A cluster of glutamates, a stretch of exposed backbone and a small hydrophobic patch lie close together on this NUDIX hydrolase from Butyricicoccus, with basic residues scattered among them. A binder, here a nanobody, has to make up for the water it strips from the polar groups while fitting a surface of mixed charge. All structures and binding effects described here are predictions, and none come from measurements.

Target sequence: MSPELIKRLTEHQPSLIGLEQCRQAAVLIPLLETPDGVQIVLEQRSPKLKHQPRDICLPGGAIEAGETPRQAAVREACEELLLRPEQIQVFGLMDVLHTNTLMLYPYAAKLTDYDMTYSTAEVERVFCVPLSFFQTQKPEQYRITLPVHPPEDFPLSRIVGGKQYQWRERREDIVFYQYQDWTIWGITAKILQAFARITR

Starting nanobody: QVQLVESGGGLVQAGGSLRLSCAASGYTDSIKRMGWYRQAPGKERELVAGINFHINIIYYADSVKGRFTISRDNAKNTVYLQMNSLKPEDTAVYYCAAKLLDRFSGPYWGQGTQVTVSS

Folding the sequences together gives this model.
Amino acid sequence: MSPELIKRLTEHQPSLIGLEQCRQAAVLIPLLETPDGVQIVLEQRSPKLKHQPRDICLPGGAIEAGETPRQAAVREACEELLLRPEQIQVFGLMDVLHTNTLMLYPYAAKLTDYDMTYSTAEVERVFCVPLSFFQTQKPEQYRITLPVHPPEDFPLSRIVGGKQYQWRERREDIVFYQYQDWTIWGITAKILQAFARITR
Amino acid sequence: QVQLVESGGGLVQAGGSLRLSCAASGYTDSIKRMGWYRQAPGKERELVAGINFHINIIYYADSVKGRFTISRDNAKNTVYLQMNSLKPEDTAVYYCAAKLLDRFSGPYWGQGTQVTVSS
């Protein structure tokens, strides 16, 4: 065994397999201090958008080349909520959400002098939900099953069992919060659920 | 579907100027931002300049502030990068990129145009 191989094995810093193939995104969890307690600012996506029109989400988007995740979260919040960077005081990175295709970095931040502004190009409206709602309300959870559909050219003949191979069942838990007439679900709900746990 | 075509690259002496163009076609009404990135051999692709189409925000890398100017021709969906006071360190392939309003779409990249600055 070469000294060079031994050095590589000994000095390797572990990472996550598949991480390089994930989309990298960041969101801001925008917090407002009010006399009635801490509020979280959420946005409804514009009905003009191609994907998930009118869904409830946090400000955010893809991390661009040369940006840190923190910089991306702040930039997207400034663009979507029409904020100046000095109106955003970042507390830090919250728990990172990971899926097969996505690494999403949520940053908690305090907004100052925010007047519920938003970019009509991307956002239909903004609204607030009390942090205490997420801290006390138990969300609904649903488990969905994800079937495996190999492509036509998948080499089934090269695996034991061939066409009768028994794929492991893949499941995903989907979280729902209902706040007044707002349904907050999916990735946004998972982030807010994890965030609320941190804040208890 | 957005297609981006860069032009304007070439060889220039240090201290000189070049103007890059990027023409967007296809689903252009959905564009949020356009920008220029560059990649020198053996280095990671880095942002050079960006311009938002819906709010008046322009971004510059610190290394190019005061020397490069990004602008937009609204009528032609074309973005320009005026590069002045060029240095050998600016040598790279310059790529145009478009980010769409829908965060689940794109980004879209052009083919790149070579800029070479000789000393």
């Amino acid at each position: 065994m070469s000294p060079e191989l031994i050095k590589r094995l000994t000095e390797h810093q572990p990472s996550l397999i598949g991480l390089e193939q994930c989309r990298q995104a960041a969101v801001l969890i925008p917090l407002l201090e009010t006399p009635d307690g801490v509020q979280i600012v959420l946005e409804q996506r514009s009905p003009k958008l191609k994907h998930q029109p009118r869904d409830i989400c946090l400000p955010g988007g893809a991390i661009e080349a040369g940006e840190t995740p923190r910089q991306a979260a702040v930039r997207e919040a400034c663009e979507e909520l029409l904020l100046r960077p000095e109106q955003i005081q970042v507390f830090g990175l919250m728990d990172v959400l990971h899926t097969n295709t996505l690494m999403l970095y949520p940053y908690a931040a305090k907004l100052t002098d925010y007047d519920m502004t938003y970019s009509t190009a991307e956002v239909e409206r903004v609204f607030c939900v009390p942090l205490s709602f997420f801290q006390t309300q138990k969300p609904e959870q649903y488990r969905i099953t994800l079937p495996v559909h190999p492509p036509e050219d998948f080499p089934l003949s090269r695996i034991v069992g061939g066409k009768q191979y028994q794929w492991r069942e893949r499941r995903e838990d989907i979280v729902f919060y209902q706040y007044q007439d707002w349904t907050i679900w999916g990735i946004t709900a998972k982030i807010l659920q994890a965030f609320a746990r941190i804040t208890r | 579907q957005v297609q981006l075509v860069e032009s304007g690259g070439g060889l220039v002496q240090a201290g000189g100027s070049l103007r890059l163009s990027c023409a967007a076609s296809g689903y252009t009404d959905s564009i949020k931002r356009m920008g220029w990135y560059r990649q020198a051999p053996g280095k990671e692709r880095e942002l050079v300049a960006g311009i938002n189409f819906h709010i008046n925000i322009i971004y510059y890398a610190d290394s190019v502030k005061g020397r490069f100017t990004i602008s937009r021709d609204n009528a032609k969906n074309t973005v320009y990068l005026q590069m002045n006071s060029l240095k050998p360190e600016d040598t790279a392939v310059y790529y145009c990129a478009a980010k769409l309003l829908d965060r689940f779409s794109g980004p879209y990249w052009g083919q790149g145009t070579q800029v070479t600055v000789s000393s």

Each candidate is made from the best design so far, called the parent, and compared with it.

What happens to predicted affinity when S30D/I57R is introduced at binder positions in CDR1 and CDR2 that make no lasting contact with the target? It rises sharply, and this candidate becomes the parent. R57 hydrogen-bonds to the backbone of target C78 and L83, despite the nearby positive charge of R84, while binder Y59 loses its hydrogen bond to target E79. D30 finds no steady partner, so the arginine is the likelier cause, though neither substitution is tested alone.

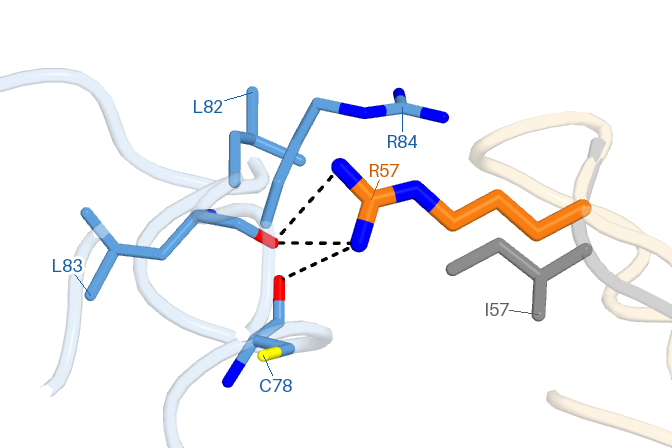
I57R, with the old side chain in gray, the new one in orange, and target C78, L82, L83 and R84 in blue. Only one of the repeated predictions is pictured each time, with dashes for its possible hydrogen bonds; the discussion ignores those that don't recur across predictions.

In CDR3, binder K99 grazes target A62 and E64, while R103 forms salt bridges with E43 and E80 and hydrogen-bonds to the backbone of L58 and G60. Would K99Y/R103N likely compromise the binder's hold? Yes, the predicted hold weakens, and the parent stays. Y99 rests against target E64, and N103 hydrogen-bonds to G60 and E76, but these contacts probably cannot replace the arginine's charge and reach.

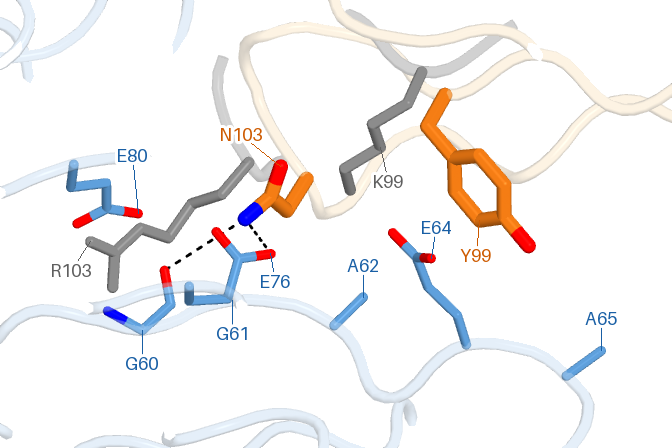
K99Y/R103N beside target G60, A62, E64, E76 and E80.

Is R57Y/R103K, which replaces the binder arginines bonded to the target backbone at C78 and L83 and at L58 and G60, predicted to be a poorer binder than the parent? Yes, far poorer, and it is dropped. No reliable bound structure emerges, so there are no contacts to inspect. Lysine keeps the charge at 103, but both positions lose a guanidinium group, whose hydrogen bonds may be what matters.

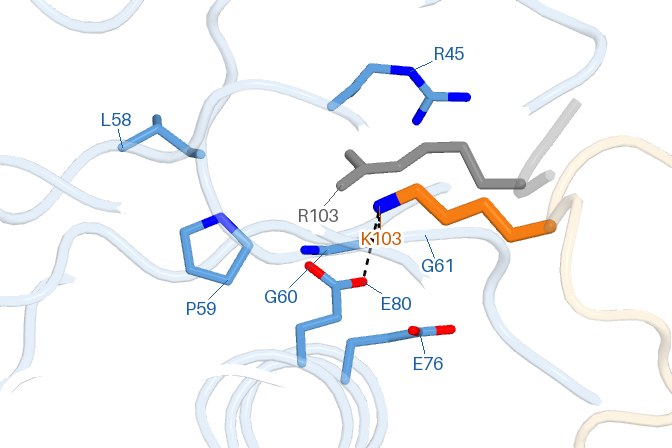
R103K near target R45, L58, G60 and E80.

Binder D102 forms a salt bridge with target R45 and hydrogen bonds with the loop at K50 and H51. How does modelled affinity respond when D102Y/R103Q changes both it and the neighboring backbone-binding arginine? It falls steeply, and the parent is kept. The complex cannot be placed with confidence, leaving the share of each substitution unclear.

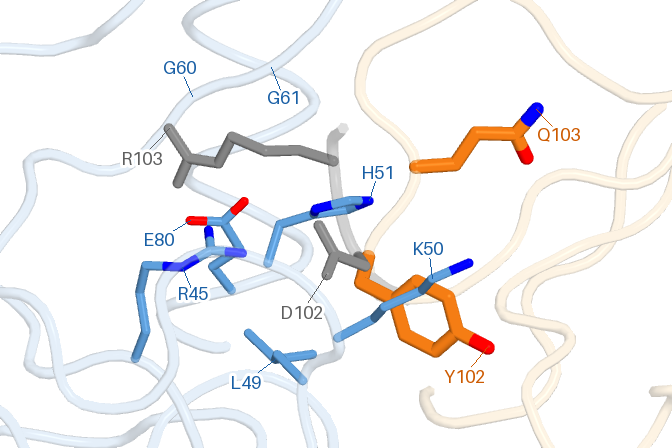
D102Y/R103Q with target R45, K50, H51, G60 and E80.

Would R33L/D102S be expected to loosen the hold, given that binder R33 in CDR1 pairs with target E64 and E79, and D102 with target R45? Yes, severely, so neither substitution is retained. There is no dependable pose, although losing salt bridges on separate loops is a plausible cause.

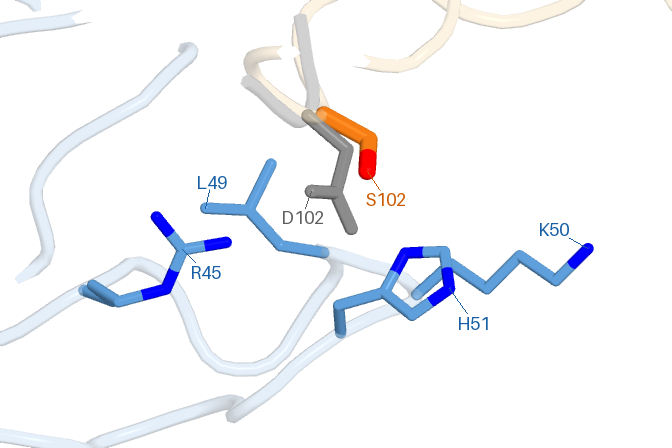
D102S laid onto the parent's pose, beside target R45, L49, K50 and H51.

R33N/S105T replaces that same glutamate-binding arginine along with binder S105, which only brushes target H51. Is it a poorer binder in the prediction? Yes, by a wide margin, and the parent stands. N33 scarcely reaches target E79, and T105 just meets A62. Binder K99 gains a salt bridge with target E76, apparently too little to offset those lost at 33.

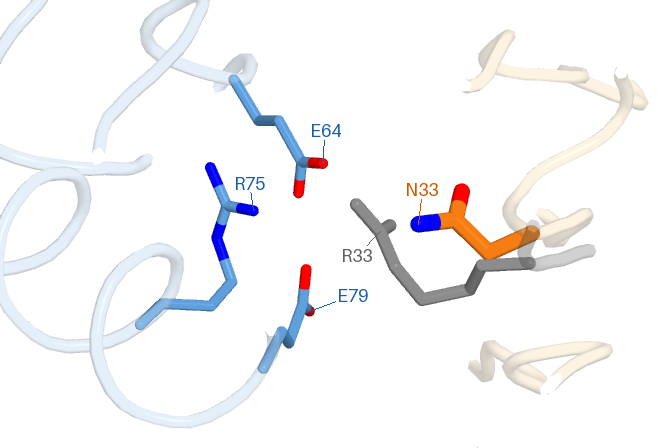
R33N facing target E64, R75 and E79.

Binder F104 lies against target R45, H51 and Q52, next to the lightly engaged S105. What does F104W/S105F do to computed affinity? It holds about steady, and the parent is unchanged. W104 makes only glancing contacts, while F105 settles against target K50 and H51, so a gain at one position may cancel a loss at the other.

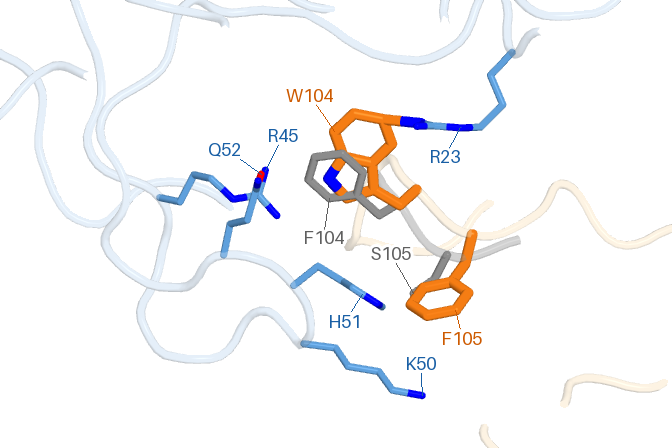
F104W/S105F among target R23, R45, K50, H51 and Q52.

Would D102Y/S105V likely compromise the hold by replacing binder D102, with its bonds to target R45, K50 and H51, and S105, with its faint touch on H51? No, the hold is predicted to tighten, and this becomes the parent. Y102 lies against target K50 and H51, and V105 skims R23 and A62.

The rest of CDR3 adjusts too. Binder R103 loses its salt bridges but gains contact with target C57 and a backbone-to-backbone hydrogen bond with A62, and F104 now sits on the hydrophobic patch. A better fit of the whole loop may explain the gain. Since tyrosine is accommodated at 102, the earlier D102Y/R103Q result probably owes more to losing R103.

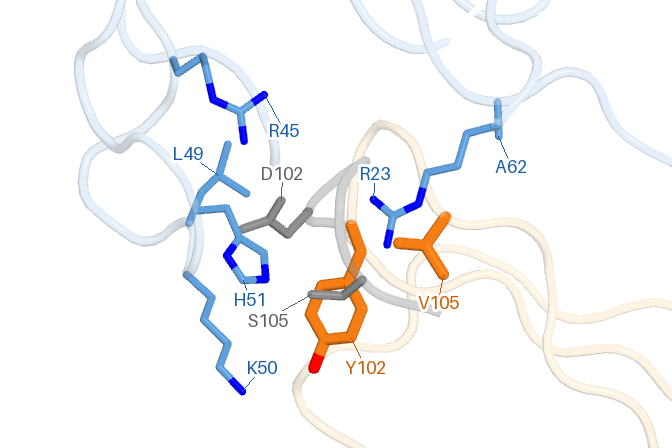
D102Y/S105V with target R23, R45, K50, H51 and A62.

In this parent, binder F104 contacts the target's A25, G61, L102, L104 and I187, while binder G106 grazes A62. Is F104S/G106P expected to bind more poorly? Yes, much more poorly, and it is set aside. S104 only brushes target R23, and P106 has no lasting contact. Serine probably leaves the patch uncovered, and proline may also strain the loop.

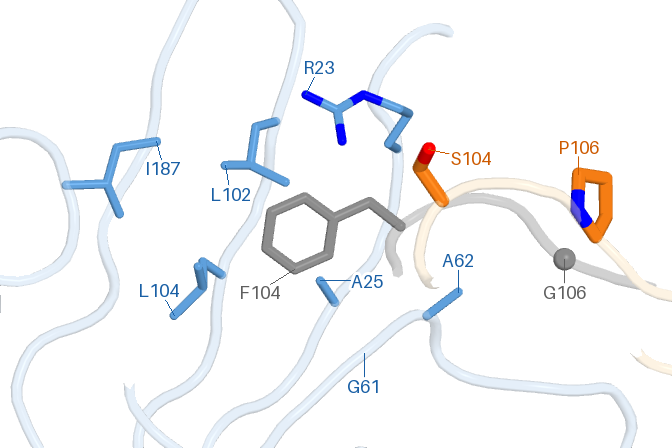
F104S/G106P near target R23, A25, A62, L102, L104 and I187.

What happens to predicted affinity with R33V/R103M, which exchanges the binder's partners for target E64 and E79 and for the L58 and G60 backbone? It drops greatly, so the parent remains. No trustworthy pose is found, but neither new side chain can form a salt bridge or donate a hydrogen bond, which likely suits these polar sites badly.

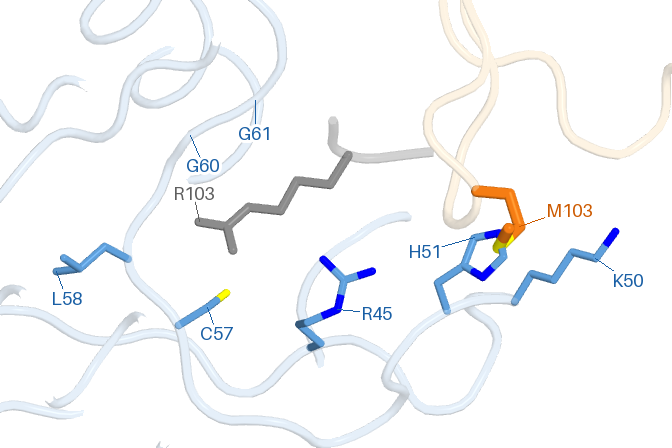
R103M laid onto the parent's pose, near target R45, C57, L58 and G60.

Binder K32 in CDR1 forms salt bridges with target E76, E79 and E122, and F104 covers the hydrophobic patch. Is K32R/F104Y likely to weaken the hold? No, the modelled hold strengthens, and both substitutions are carried forward. R32 keeps those bridges and adds target E80, although R75 is close. Y104 stays against target A25, L102 and L104. Arginine's broader charged group plausibly spans the glutamates better, but the tyrosine's contribution cannot be separated.

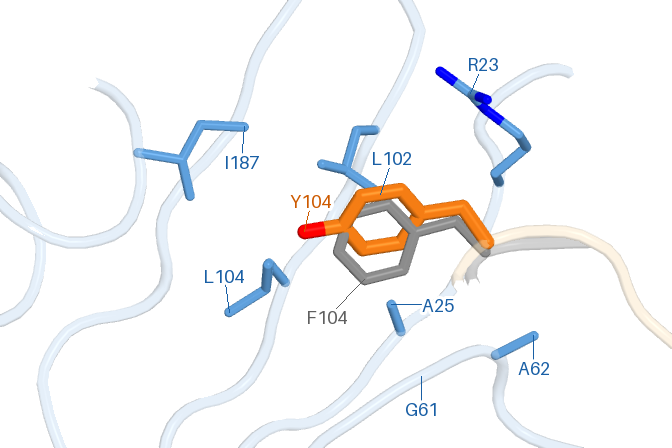
F104Y beside target A25, L102, L104 and I187.

By now binder D30 has a salt bridge with target K50, and R57 hydrogen-bonds to the backbone of C78, L82 and L83. Is D30T/R57L computed to be a poorer binder? Yes, far poorer, and it is discarded. T30 has no steady partner, and L57 hardly reaches target E79. Binder Y59 regains its hydrogen bond to E79, which seems a poor exchange for the lost polar contacts.

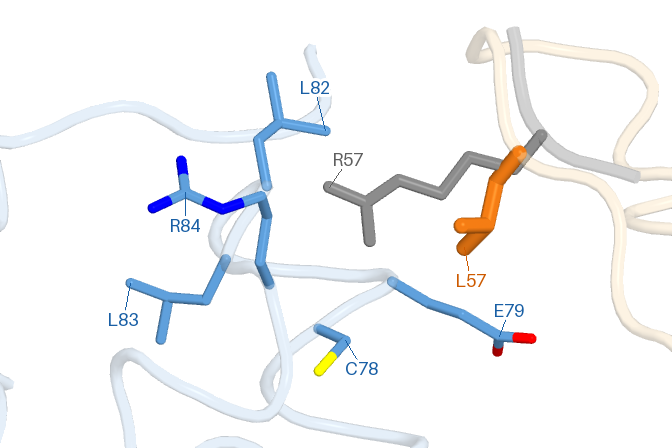
R57L with target C78, E79, L82, L83 and R84.

Where does predicted affinity go with K99R/G106T, when binder K99 only skims target A62, E64 and E76, and G106 skims A62? It stays about level, and the parent is retained. R99 forms salt bridges with target E64 and E76, while T106 lightly touches A62 and I63. Repulsion from target R75, or the cost of shedding water, may absorb the benefit of the new bridges.

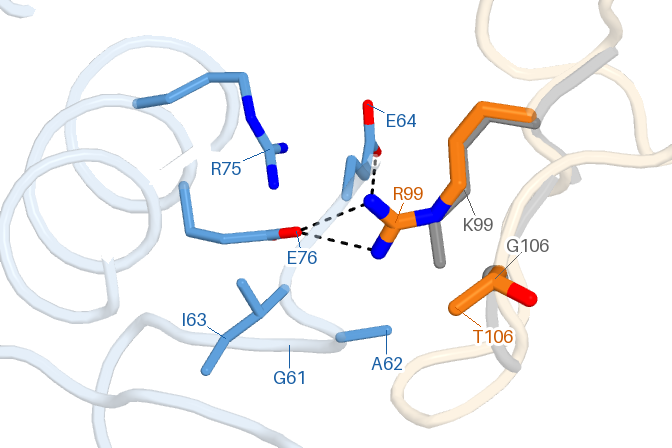
K99R/G106T near target A62, I63, E64, R75 and E76.

Binder Y102 rests on target K50 and H51, and R103 bonds to the backbone of L58, G60 and A62. Would Y102L/R103P likely undermine the hold? Yes, the predicted loss is large, and the parent stays. The bound arrangement is uncertain, but proline lacks both arginine's side-chain donors and a backbone NH, so it could hardly reproduce that network.

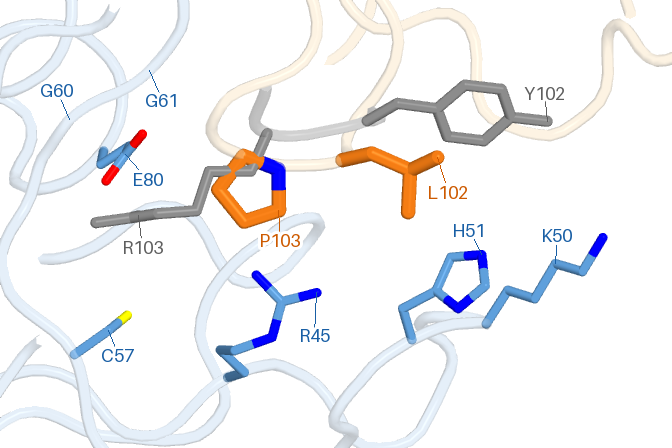
Y102L/R103P among target K50, H51, C57 and G60.

Should we expect a poorer binder from R57K/Y104P, which alters the binder residues facing the target's C78, L82 and L83 backbone and its hydrophobic patch? Yes, a much poorer one is predicted, and it is not kept. Without a credible pose, contacts cannot explain this. Lysine's more limited hydrogen bonding, the missing ring or a distorted CDR3 could each contribute.

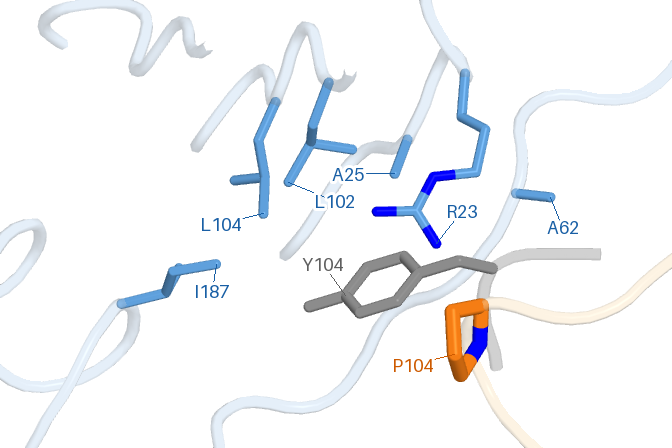
Y104P beside target A25, L102, L104 and I187.

What becomes of modelled affinity when R33S/Y104L replaces the binder arginine paired with target E64 and E79 and the ring lying on target A25, L102 and L104? It falls heavily, leaving the parent in place. No pose is reliable. Every earlier candidate lacking R33 also fares badly, so this says little about leucine at binder position 104.

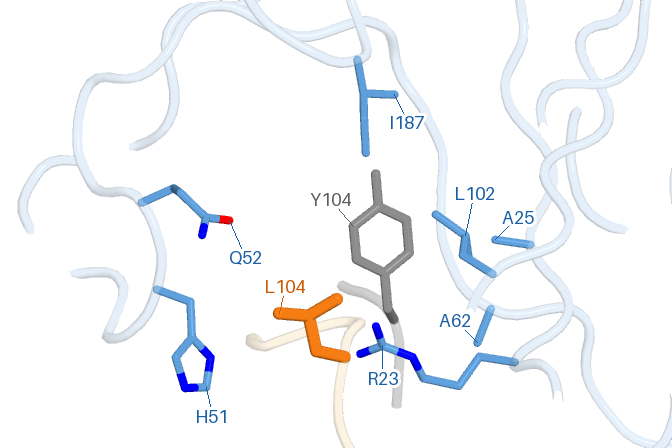
Y104L laid onto the parent's pose, with target R23, A25, L102 and I187.

Binder I55 in CDR2 nestles against target E79 and L82, and Y102 against K50 and H51. Would I55S/Y102H likely compromise the hold? Yes, the computed hold slackens, and the parent is kept. S55 retains only a faint touch on L82. H102 contacts and hydrogen-bonds to H51, and binder R103 recovers salt bridges with target E43 and E80, but the lost packing appears to outweigh these gains.

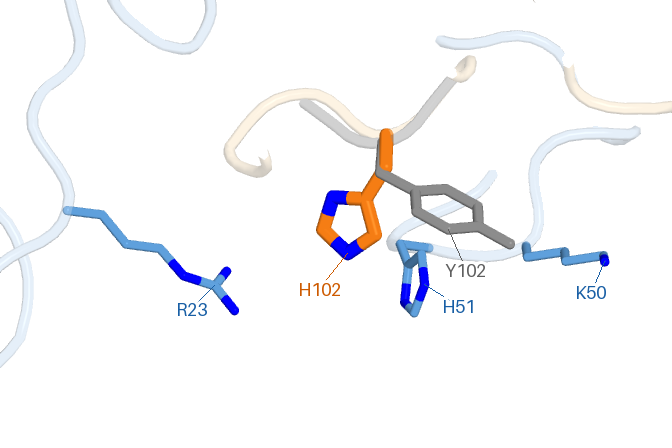
Y102H near target R23, K50 and H51.

Together, binder R32 and R33 pair with target E64, E76, E79, E80 and E122. Is R32H/R33I predicted to bind more poorly than the parent? Yes, far more poorly, and it is dropped. No convincing complex emerges. Histidine is mostly neutral and isoleucine is nonpolar, so the glutamates probably lose their countercharges.

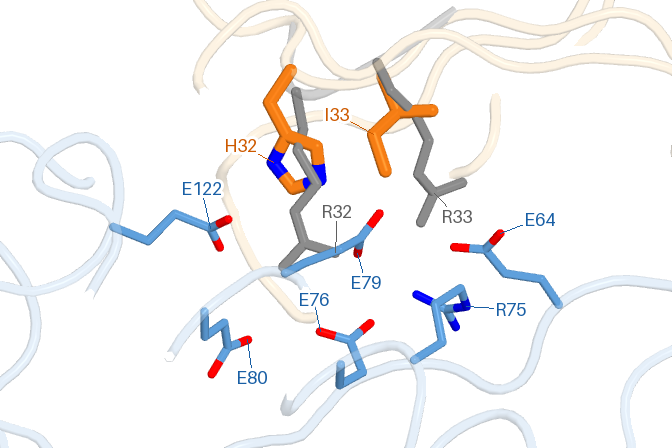
R32H/R33I laid onto the parent's pose, facing target E64, R75, E76, E79, E80 and E122.

The best design overall carries S30D/K32R/I57R/D102Y/F104Y/S105V. It is predicted to bind far better than the starting nanobody, and its interface is modelled with confidence.

Final sequence: QVQLVESGGGLVQAGGSLRLSCAASGYTDDIRRMGWYRQAPGKERELVAGINFHINRIYYADSVKGRFTISRDNAKNTVYLQMNSLKPEDTAVYYCAAKLLYRYVGPYWGQGTQVTVSS

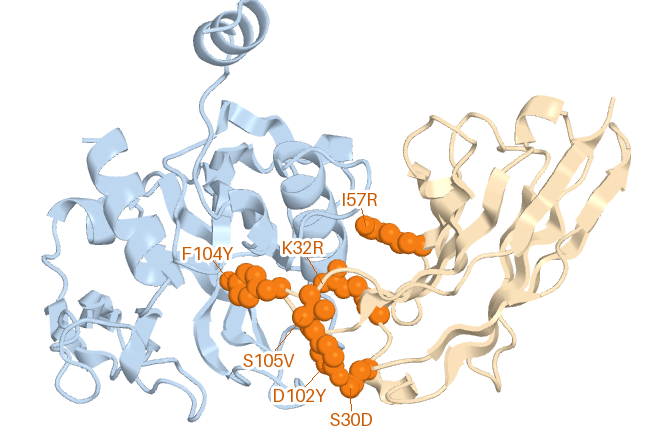
The whole final complex, with the target in pale blue, the binder in pale orange and the side chains that differ from the start as orange spheres.

The predictions favor a binder that uses arginine in two ways. At positions 32 and 33 it meets the target's glutamates, and at 57 and 103 it hydrogen-bonds to exposed backbone, around target C78 to L83 and L58 to G60 respectively. They also favor an aromatic ring at binder 104 over target A25, L102 and L104, and tyrosine at binder 102 against K50 and H51, accompanied by valine at 105. Binder I55 supplies nonpolar contact with target L82, and D30 offers a negative charge to K50. Because the substitutions come in pairs, these individual roles are inferences.

The predictions argue against giving up those arginines, shrinking positions 55 or 104 to serine, or putting proline at 103, 104 or 106. Extra salt bridges alone, as at binder 99, need not help. What this target appears to reward is positive charge on its glutamate cluster, hydrogen-bond donors that reach its backbone, and close aromatic packing alongside.